# Fitting a Minibinder to a Protein Tyrosine Phosphatase

How does a small protein grip a surface where greasy side chains lie among charged ones? It must cover the hydrophobic groups while giving partners to the polar groups it removes from water. Here a 63-residue minibinder meets that problem on a protein tyrosine phosphatase from Rotaria sp. Silwood2. All structures and binding effects below are computed predictions, not measurements.

Target: MKNEKLMTNIELERNSIQYRQSEYESEYATYDRYANITARGPWESTAVRLHGSHRQYDYINANEIKVIYINLKHLNQCLLFKKKGLYNEKQYIACQGPLEKTCEDFWEMIIQYGIKKIVMLTKLEERSLHNSSQILSKCYRYFPENRTETLRFNRISVKMINIEYQADIDLEIRFILFKDTNECHIYHYYFIGWSDFSVVEPQKLIELIKYINNHGRNQFDLIGKAKEALLIPTVVHCSAGVGRTGTYIAVDMIMRLIDRLKNDLSTMKLDVMGIVYQLRQDRGKMVQTRDQYMLVNRCVEEYLRRTNRINEGRSFCTGHM

Starting binder: MKVKIRLFHFKDNPAMQKFYDKFFSEDWDSLSEKEKKKLYSQYLKGRKEVEKEYNKEDAEEEE

The predicted pose of the binder on its target:
């Protein structure tokens, strides 16, 4: 040690260095789209780990998001729902938009978890906020554009069977067939209307979430697998997988909580900040900006109004108004 | 059945405002878990105080 003063913060600096600069994490840093957004470190317990015996590394920039139980008064009732599969502890996987070199990793995650739905909340490219003449890559196109294209990521082939477009909510829906050794299928929900660091109209976000949830449920009901689908997480991503992704997940969680407790809402305590705080225990920077936090609150208010449940409510800390 | 939802302004309570400002600051991830939990605990206390004020106001309006 050449300088004790520079090492007076040894424990904090050492922990930070080990955390960000460990040989393991340094070796895999190039798999992160953004240097300040990692799936490991404080979030090691929720980090997705890829298990394939052919793999040289288990890292992917993705975290499992836990279901939040926010009404302790009804604990026994919620435990019953959890035992019947109505509450899934791993309701979502939040991840970055894949890089070109991580598309195989992404599809292997899809296979490993038996994922049936992907929600994509970013364009592939966007104009820079700091230099309007510069185009920034936000996500590599890991999915086929049309029915004639077959993408290959090492041993995984991916092709599109059909596409639907819901113009009112700027949503492209692809039914995708992918194959390693066994053939699998997935729905890809591509929402085009949400630019990076921006917000959308609360009504549009609510309608998007409702549409995706209903569409997925109807498809599984038709094949008799609706209960099994409740145990499978939904993959949600944007570019970094924290801002738009966190906002989408927070709103979806709250909408589901409101729906499940509709017969006993008079005792419900809803804490939007508490939900966002808990999301950040599972993945860093979830709901990244003040405007995104305000959007979550506006969605909650609008959803309660549309379901004819708002009257002069008591809410627990929703934001600056 | 209807649920009463009211929007609270963080500026109505200093501990809530402090938490909100820190939570969305660049410094948030540099805080220890102990510091984060302390700030959140203070937030919850402030929220309970604001809740009491709104419950009092609602009772007065019903009269």
């Amino acid at each position: 040690m050449k300088n004790e003063k520079l090492m007076t913060n040894i424990e904090l600096e050492r922990n930070s260095i080990q955390y960000r600069q460990s040989e393991y994490e340094s070796e895999y840093a190039t798999y992160d789209r953004y240097a300040n957004i990692t799936a490991r470190g404080p979030w090691e317990s929720t980090a997705v780990r890829l298990h394939g015996s052919h793999r040289q590394y288990d890292y992917i920039n993705a975290n499992e998001i836990k279901v939040i139980y926010i009404n302790l008064k009804h604990l026994n009732q919620c435990l019953l729902f959890k035992k019947k599969g109505l509450y899934n502890e791993k309701q979502y996987i939040a991840c970055q938009g894949p890089l070109e070199k991580t598309c195989e990793d992404f599809w292997e995650m899809i296979i490993q978890y038996g994922i049936k739905k992907i929600v994509m909340l970013t364009k592939l490219e966007e104009r820079s906020l700091h230099n309007s003449s510069q185009i920034l890559s936000k996500c590599y196109r890991y999915f086929p554009e049309n029915r004639t294209e077959t993408l290959r990521f090492n041993r995984i082939s991916v092709k599109m069977i059909n596409i639907e477009y819901q113009a009112d909510i700027d949503l492209e829906i692809r039914f995708i067939l992918f194959k390693d050794t066994n053939e699998c299928h997935i729905y890809h929900y591509y929402f085009i209307g949400w630019s990076d660091f921006s917000v959308v109209e609360p009504q549009k976000l609510i309608e998007l979430i409702k549409y995706i949830n209903n569409h997925g449920r109807n498809q599984f009901d038709l094949i008799g697998k609706a209960k099994e689908a409740l145990l499978i997480p939904t993959v949600v991503h944007c570019s970094a997988g924290v801002g738009r992704t966190g906002t989408y997940i927070a709103v979806d969680m709250i909408m589901r909580l409101i729906d499940r407790l509709k017969n006993d809402l008079s005792t419900m305590k809803l804490d939007v900040m508490g939900i966002v705080y808990q999301l950040r225990q599972d993945r860093g920077k979830m709901v990244q900006t003040r405007d995104q936090y305000m959007l979550v609150n506006r969605c909650v208010e609008e959803y309660l109004r549309r379901t004819n449940r708002i009257n002069e409510g008591r809410s627990f800390c929703t934001g600056h108004m | 059945m209807k649920v009463k939802i009211r929007l609270f302004h963080f500026k109505d309570n200093p501990a809530m405002q402090k938490f909100y400002d820190k939570f969305f600051s660049e410094d948030w991830d540099s805080l220890s878990e102990k510091e984060k939990k302390k700030l959140y605990s203070q937030y919850l206390k402030g929220r309970k105080e604001v809740e009491k004020e709104y419950n009092k106001e609602d009772a007065e309006e019903e009269e």

## Val3 to Tyr, Phe23 to Ile

Binder Val3, in the opening loop, touches target Leu265. Phe23, in the first helix, meets target Met273, Val276, Tyr277 and Arg280. What do these edits do to affinity?

Result: They raise predicted affinity, and this mutant becomes the running best. Tyr3 adds target Lys262 and Arg309, while Ile23 gives up Val276. The binder shifts, and its Arg6 and Phe8 form backbone hydrogen bonds with target Leu270. That pairing may explain the gain, though neither edit is isolated.

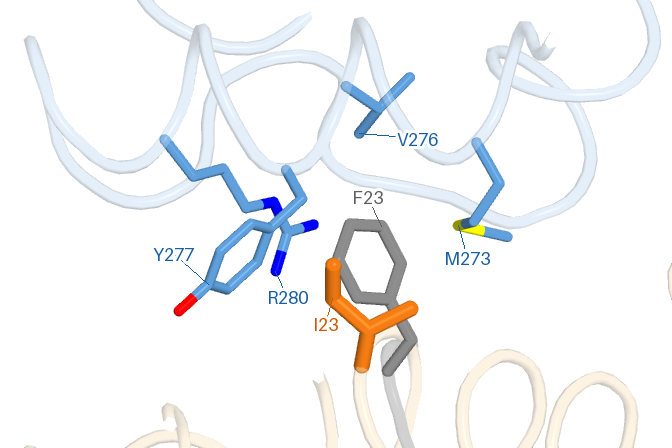
Phe23 to Ile, old side chain gray and new orange, with target Met273, Val276, Tyr277 and Arg280 in blue. Here and below, any dashes link polar atoms that lie close in one sampled model; the text goes by what most predictions agree on, which may be fewer bonds.

## Lys4 to Pro, Asp27 to Arg

Lys4, in the binder's strand, pairs its backbone with target Met268; loop residue Asp27 has no lasting partner. Do the edits strengthen, weaken or preserve binding?

Result: They weaken it greatly, by this prediction. The binder docks differently, with Pro4 disengaged and Arg27 salt-bridged to target Glu89. Proline lacks a backbone NH, which plausibly spoils strand pairing.

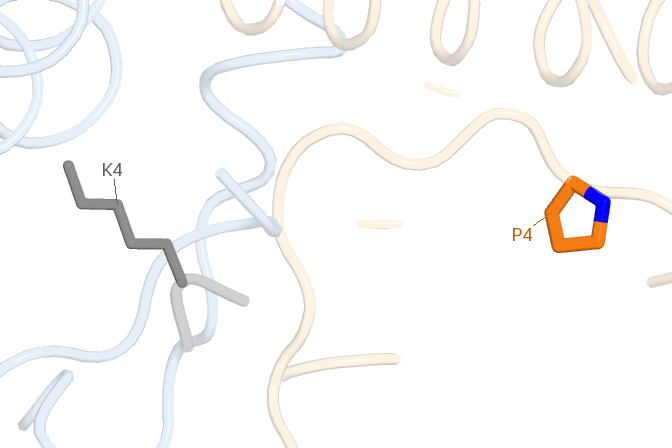
Lys4 to Pro, with the old binder overlaid on the new pose.

## Phe8 to Gln, Ile23 to Ala

Binder Phe8, just past the strand, lies against target Lys269, Leu270 and Asp271; Ile23 meets target Met273, Tyr277 and Arg280. Would this mutant bind more weakly than the running best, or more strongly?

Result: More weakly, as modelled. Gln8 keeps only Asp271, Ala23 keeps only its backbone bond to Arg280, and the Leu270 pairing disappears. Both edits remove hydrophobic surface, a likely cost.

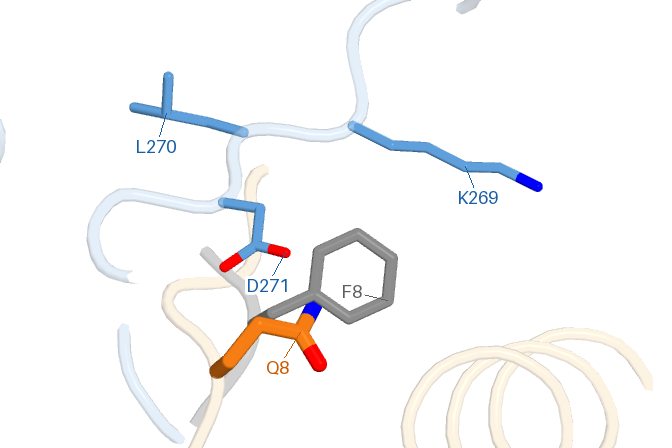
Phe8 to Gln beside target Lys269, Leu270 and Asp271.

## Tyr3 to Val, Phe8 to Ile

Binder Tyr3 touches target Lys262, Leu265 and Arg309, while Phe8 pairs with target Leu270. What does restoring valine and introducing isoleucine do to affinity?

Result: Predicted affinity rises, making this the running best, with Ile23 retained. Val3 makes a backbone hydrogen bond to Arg309, Ile8 keeps the Leu270 pairing, and binder Lys4 gains hydrogen bonds to target Asn308. Both new residues are beta-branched and may favor an extended backbone.

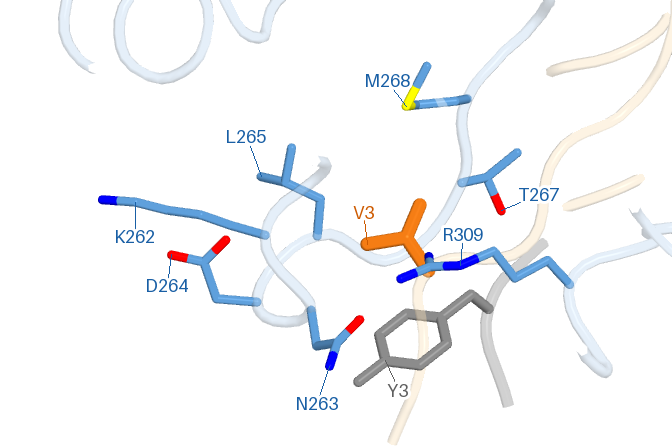
Tyr3 to Val near target Lys262, Asn263, Leu265 and Arg309.

## Ile8 to Val, Asp29 to Pro

Binder Ile8 rests against target Lys269 and Asp271; loop residue Asp29 salt-bridges target Lys285. Is binding strengthened, weakened or preserved?

Result: Weakened, by this prediction. In a shifted pose, Val8 only grazes target Cys317, the salt bridge disappears, and binder Lys4 loses its bonds to target Met268 and Asn308. Lost bulk or lost charge could be responsible.

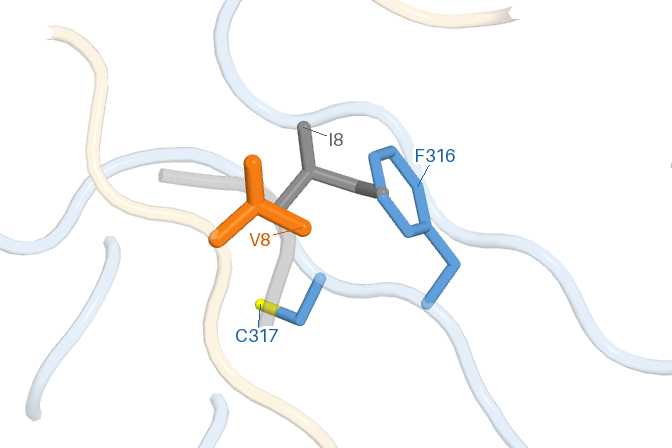
Ile8 to Val near target Phe316 and Cys317, with the old binder overlaid on the new pose.

## Phe24 to Glu, Glu57 to Asp

Phe24, in the binder's first helix, nestles among target Met273, Val287 through Arg290, and Tyr293. Glu57, in its second helix, touches target Arg314. Would binding be weaker or stronger?

Result: Far weaker, as modelled. Glu24 holds only Arg290, while Asp57 still reaches Arg314. Putting a charge where an aromatic ring sits is the likelier cause, though Asp57 may contribute.

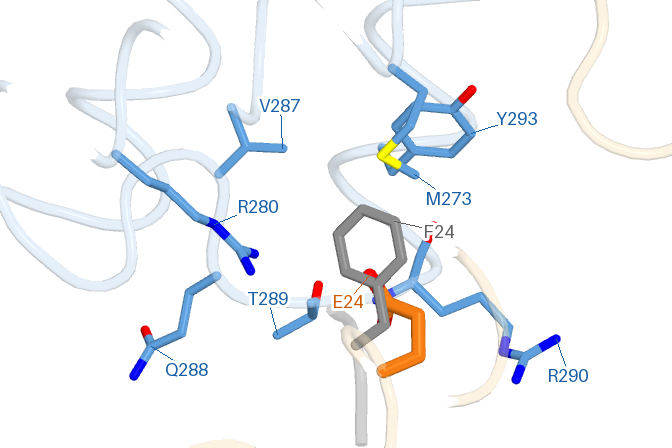
Phe24 to Glu among target Met273, Val287, Arg290 and Tyr293.

## His9 to Tyr, Asp58 to Asn

Binder loop residue His9 hydrogen-bonds to the backbone of target His320; second-helix Asp58 engages target Lys269 and Asn311. What happens to affinity?

Result: Predicted affinity falls. The binder moves, Tyr9 meets target Cys317, and Asn58 finds no stable partner. Neutralizing the acid that faces Lys269 may be part of the cost.

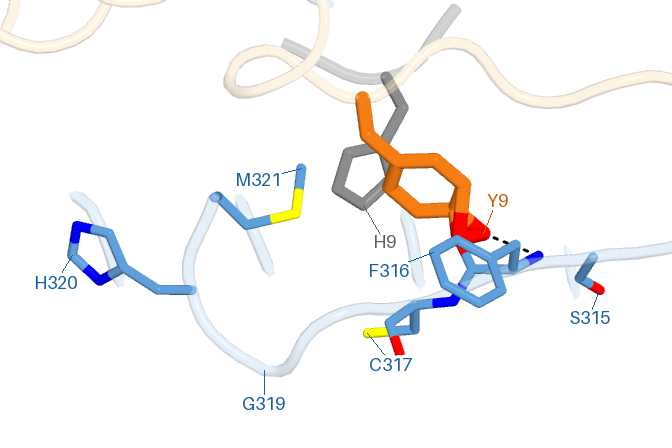
His9 to Tyr near target Cys317, His320 and Met321.

## Arg6 to Thr, Glu57 to Arg

Binder strand residue Arg6 pairs with the backbone of target Met268 and Leu270; Glu57 touches target Arg314. Do these edits strengthen, weaken or preserve binding?

Result: They weaken predicted binding. Thr6 bonds instead to target Arg314 and Ser315, and Arg57 disengages. The displaced strand probably matters, and Arg314 may repel the new arginine.

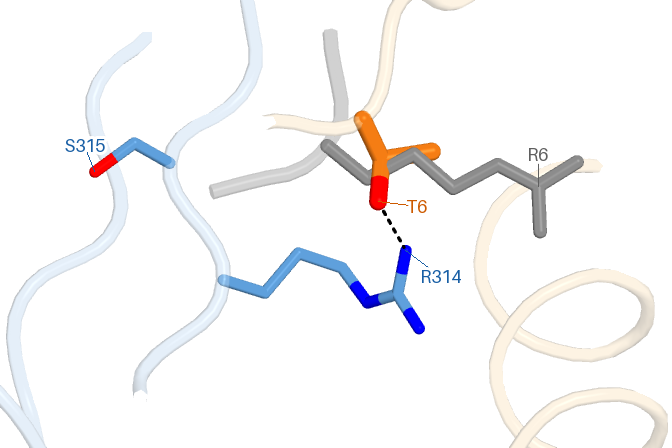
Arg6 to Thr beside target Arg314 and Ser315, with the old binder overlaid on the new pose.

## Asp21 to Ala, Asp58 to Ala

Asp21, in the binder's first helix, has a backbone hydrogen bond with target Arg290; Asp58 salt-bridges target Lys269. Would two alanines make binding weaker or stronger?

Result: Weaker is the prediction. Ala21 merely brushes Arg290, and Ala58 loses contact. Acids seem better suited to these basic neighbors.

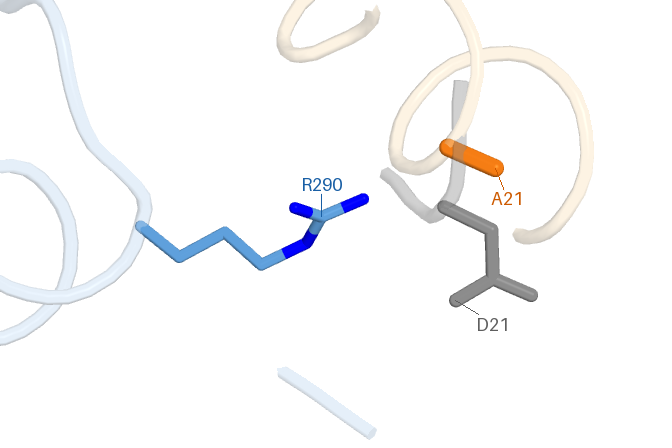
Asp21 to Ala beside target Arg290.

## Phe19 to Trp, Glu57 to Asp

Phe19, in the binder's first helix, covers target Met273 and Tyr277; Glu57 meets target Arg314. What do a larger ring and a shorter acid do to affinity?

Result: They sharply reduce predicted affinity. Trp19 keeps the same partners, but the binder shifts, Asp57 disengages, and Lys4 loses hydrogen bonds. The ring may be too bulky, yet Asp57 also accompanies the large loss with Glu24, so blame is uncertain.

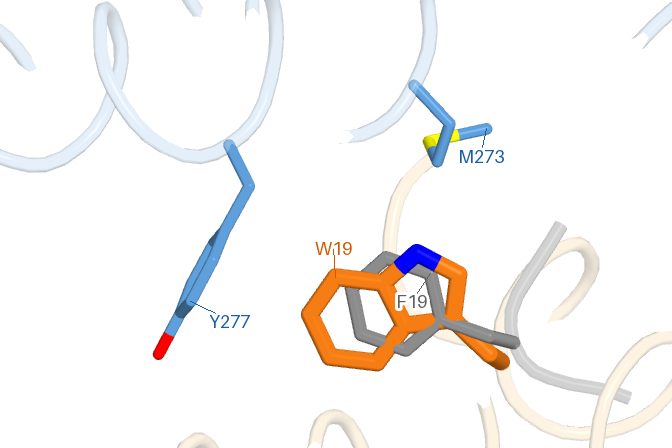
Phe19 to Trp against target Met273 and Tyr277.

## Leu7 to Ile, Glu57 to Thr

Binder strand residue Leu7 fits against target Leu270, Glu301 and Leu304; Glu57 borders target Arg314. Is binding strengthened, weakened or preserved?

Result: Weakened, by this calculation. The pose shifts, Ile7 only skims target Arg314 and Ser315, and Thr57 loses contact. Branching nearer the backbone may fit this position poorly.

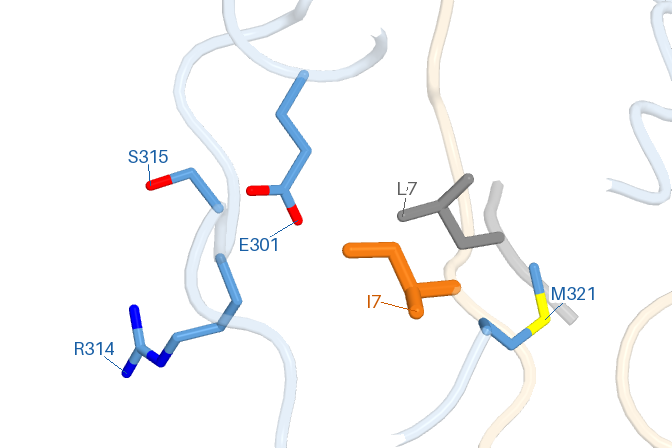
Leu7 to Ile near target Glu301, Arg314 and Ser315, with the old binder overlaid on the new pose.

## Lys4 to Gln, Tyr54 to Ala

Binder Lys4 bonds to target Met268 and Asn308; second-helix Tyr54 leans on target Lys269. Would this mutant bind more weakly or more strongly?

Result: More weakly, as modelled. In a shifted pose, Gln4 touches only target Asn311, Ala54 has no steady partner, and binder Ile5 leaves target Leu261 and Leu270. Either edit might unsettle the strand.

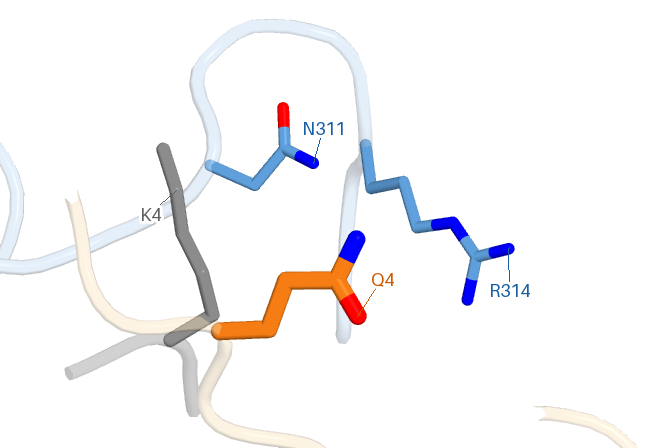
Lys4 to Gln near target Asn311 and Arg314, with the old binder overlaid on the new pose.

## Met1 to Tyr, Glu60 to Ser

At opposite ends of the binder, Met1 grazes target Asn263 and Glu60 salt-bridges target Arg314. What do these edits do to affinity?

Result: They reduce predicted affinity. Neither new residue holds the target, and the binder shifts. The missing salt bridge is a plausible cause.

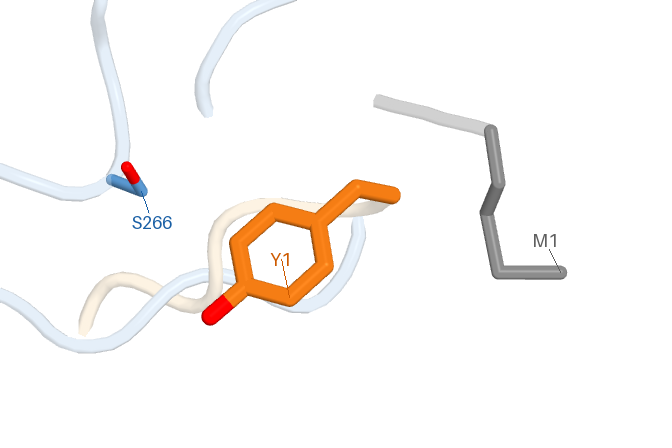
Met1 to Tyr near target Ser266, with the old binder overlaid on the new pose.

## Asp12 to His, Arg47 to Lys

Binder loop residue Asp12 makes no lasting contact; second-helix Arg47 salt-bridges target Asp271. Do the edits strengthen, weaken or preserve binding?

Result: They weaken it, by this prediction. His12 stays free and Lys47 keeps the bridge. The pose shifts and binder Lys4 loses bonds, but contacts at the edited positions do not explain why.

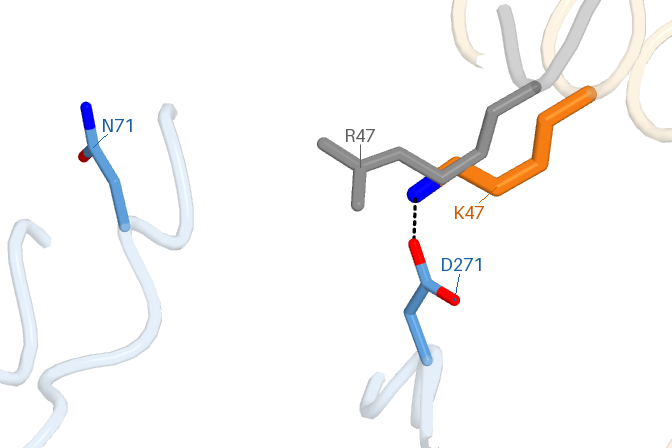
Arg47 to Lys near target Asn71 and Asp271.

## Asp29 to Arg, Glu62 to Ile

Binder Asp29 pairs with target Lys285; Glu62, ending the second helix, has no regular partner. Would binding be weaker or stronger?

Result: Weaker is the prediction. The binder shifts, Arg29 turns to target Asn36, and Ile62 remains free. Reversing the charge beside a lysine probably hurts.

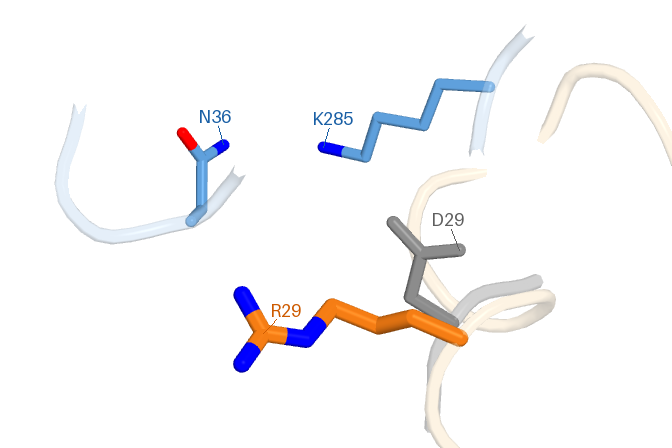
Asp29 to Arg near target Asn36 and Lys285.

## What this target wants

The best design overall carries Phe8 to Ile and Phe23 to Ile. It is predicted to bind far better than the starting binder, with a confidently modelled interface.

Final binder: MKVKIRLIHFKDNPAMQKFYDKIFSEDWDSLSEKEKKKLYSQYLKGRKEVEKEYNKEDAEEEE

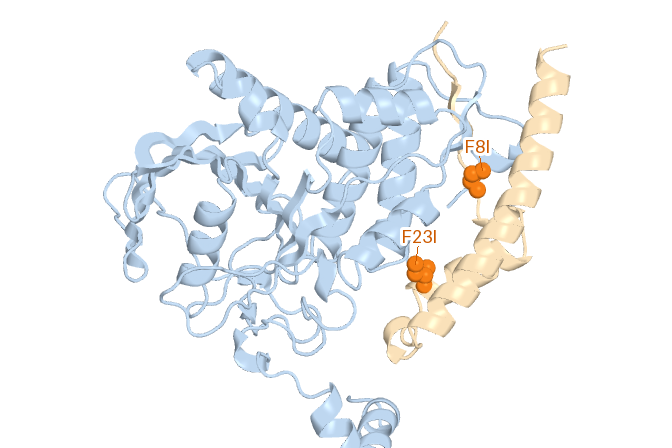
The final complex, target pale blue and binder pale orange, with binder Ile8 and Ile23 as orange spheres.

The predictions favor an extended binder segment paired with target Met268 and Leu270, with hydrophobic Ile5, Leu7 and Ile8, and with Lys4 bonding to target Asn308. Many poorer mutants lose the Lys4 bonds even when their edits lie elsewhere.

On the binder's first helix, they favor aromatic Phe19, Tyr20 and Phe24 and aliphatic Ile23 around target Met273. Nearby they favor complementary charges: binder Asp29, Arg47, Asp58 and Glu60 facing target Lys285, Asp271, Lys269 and Arg314, respectively.

Because the edits come in pairs, individual lessons remain tentative. Still, the predictions argue against proline in the strand, trimming binder positions 8 and 23, charging position 24, enlarging position 19, replacing Glu57, or removing the salt-bridging acids.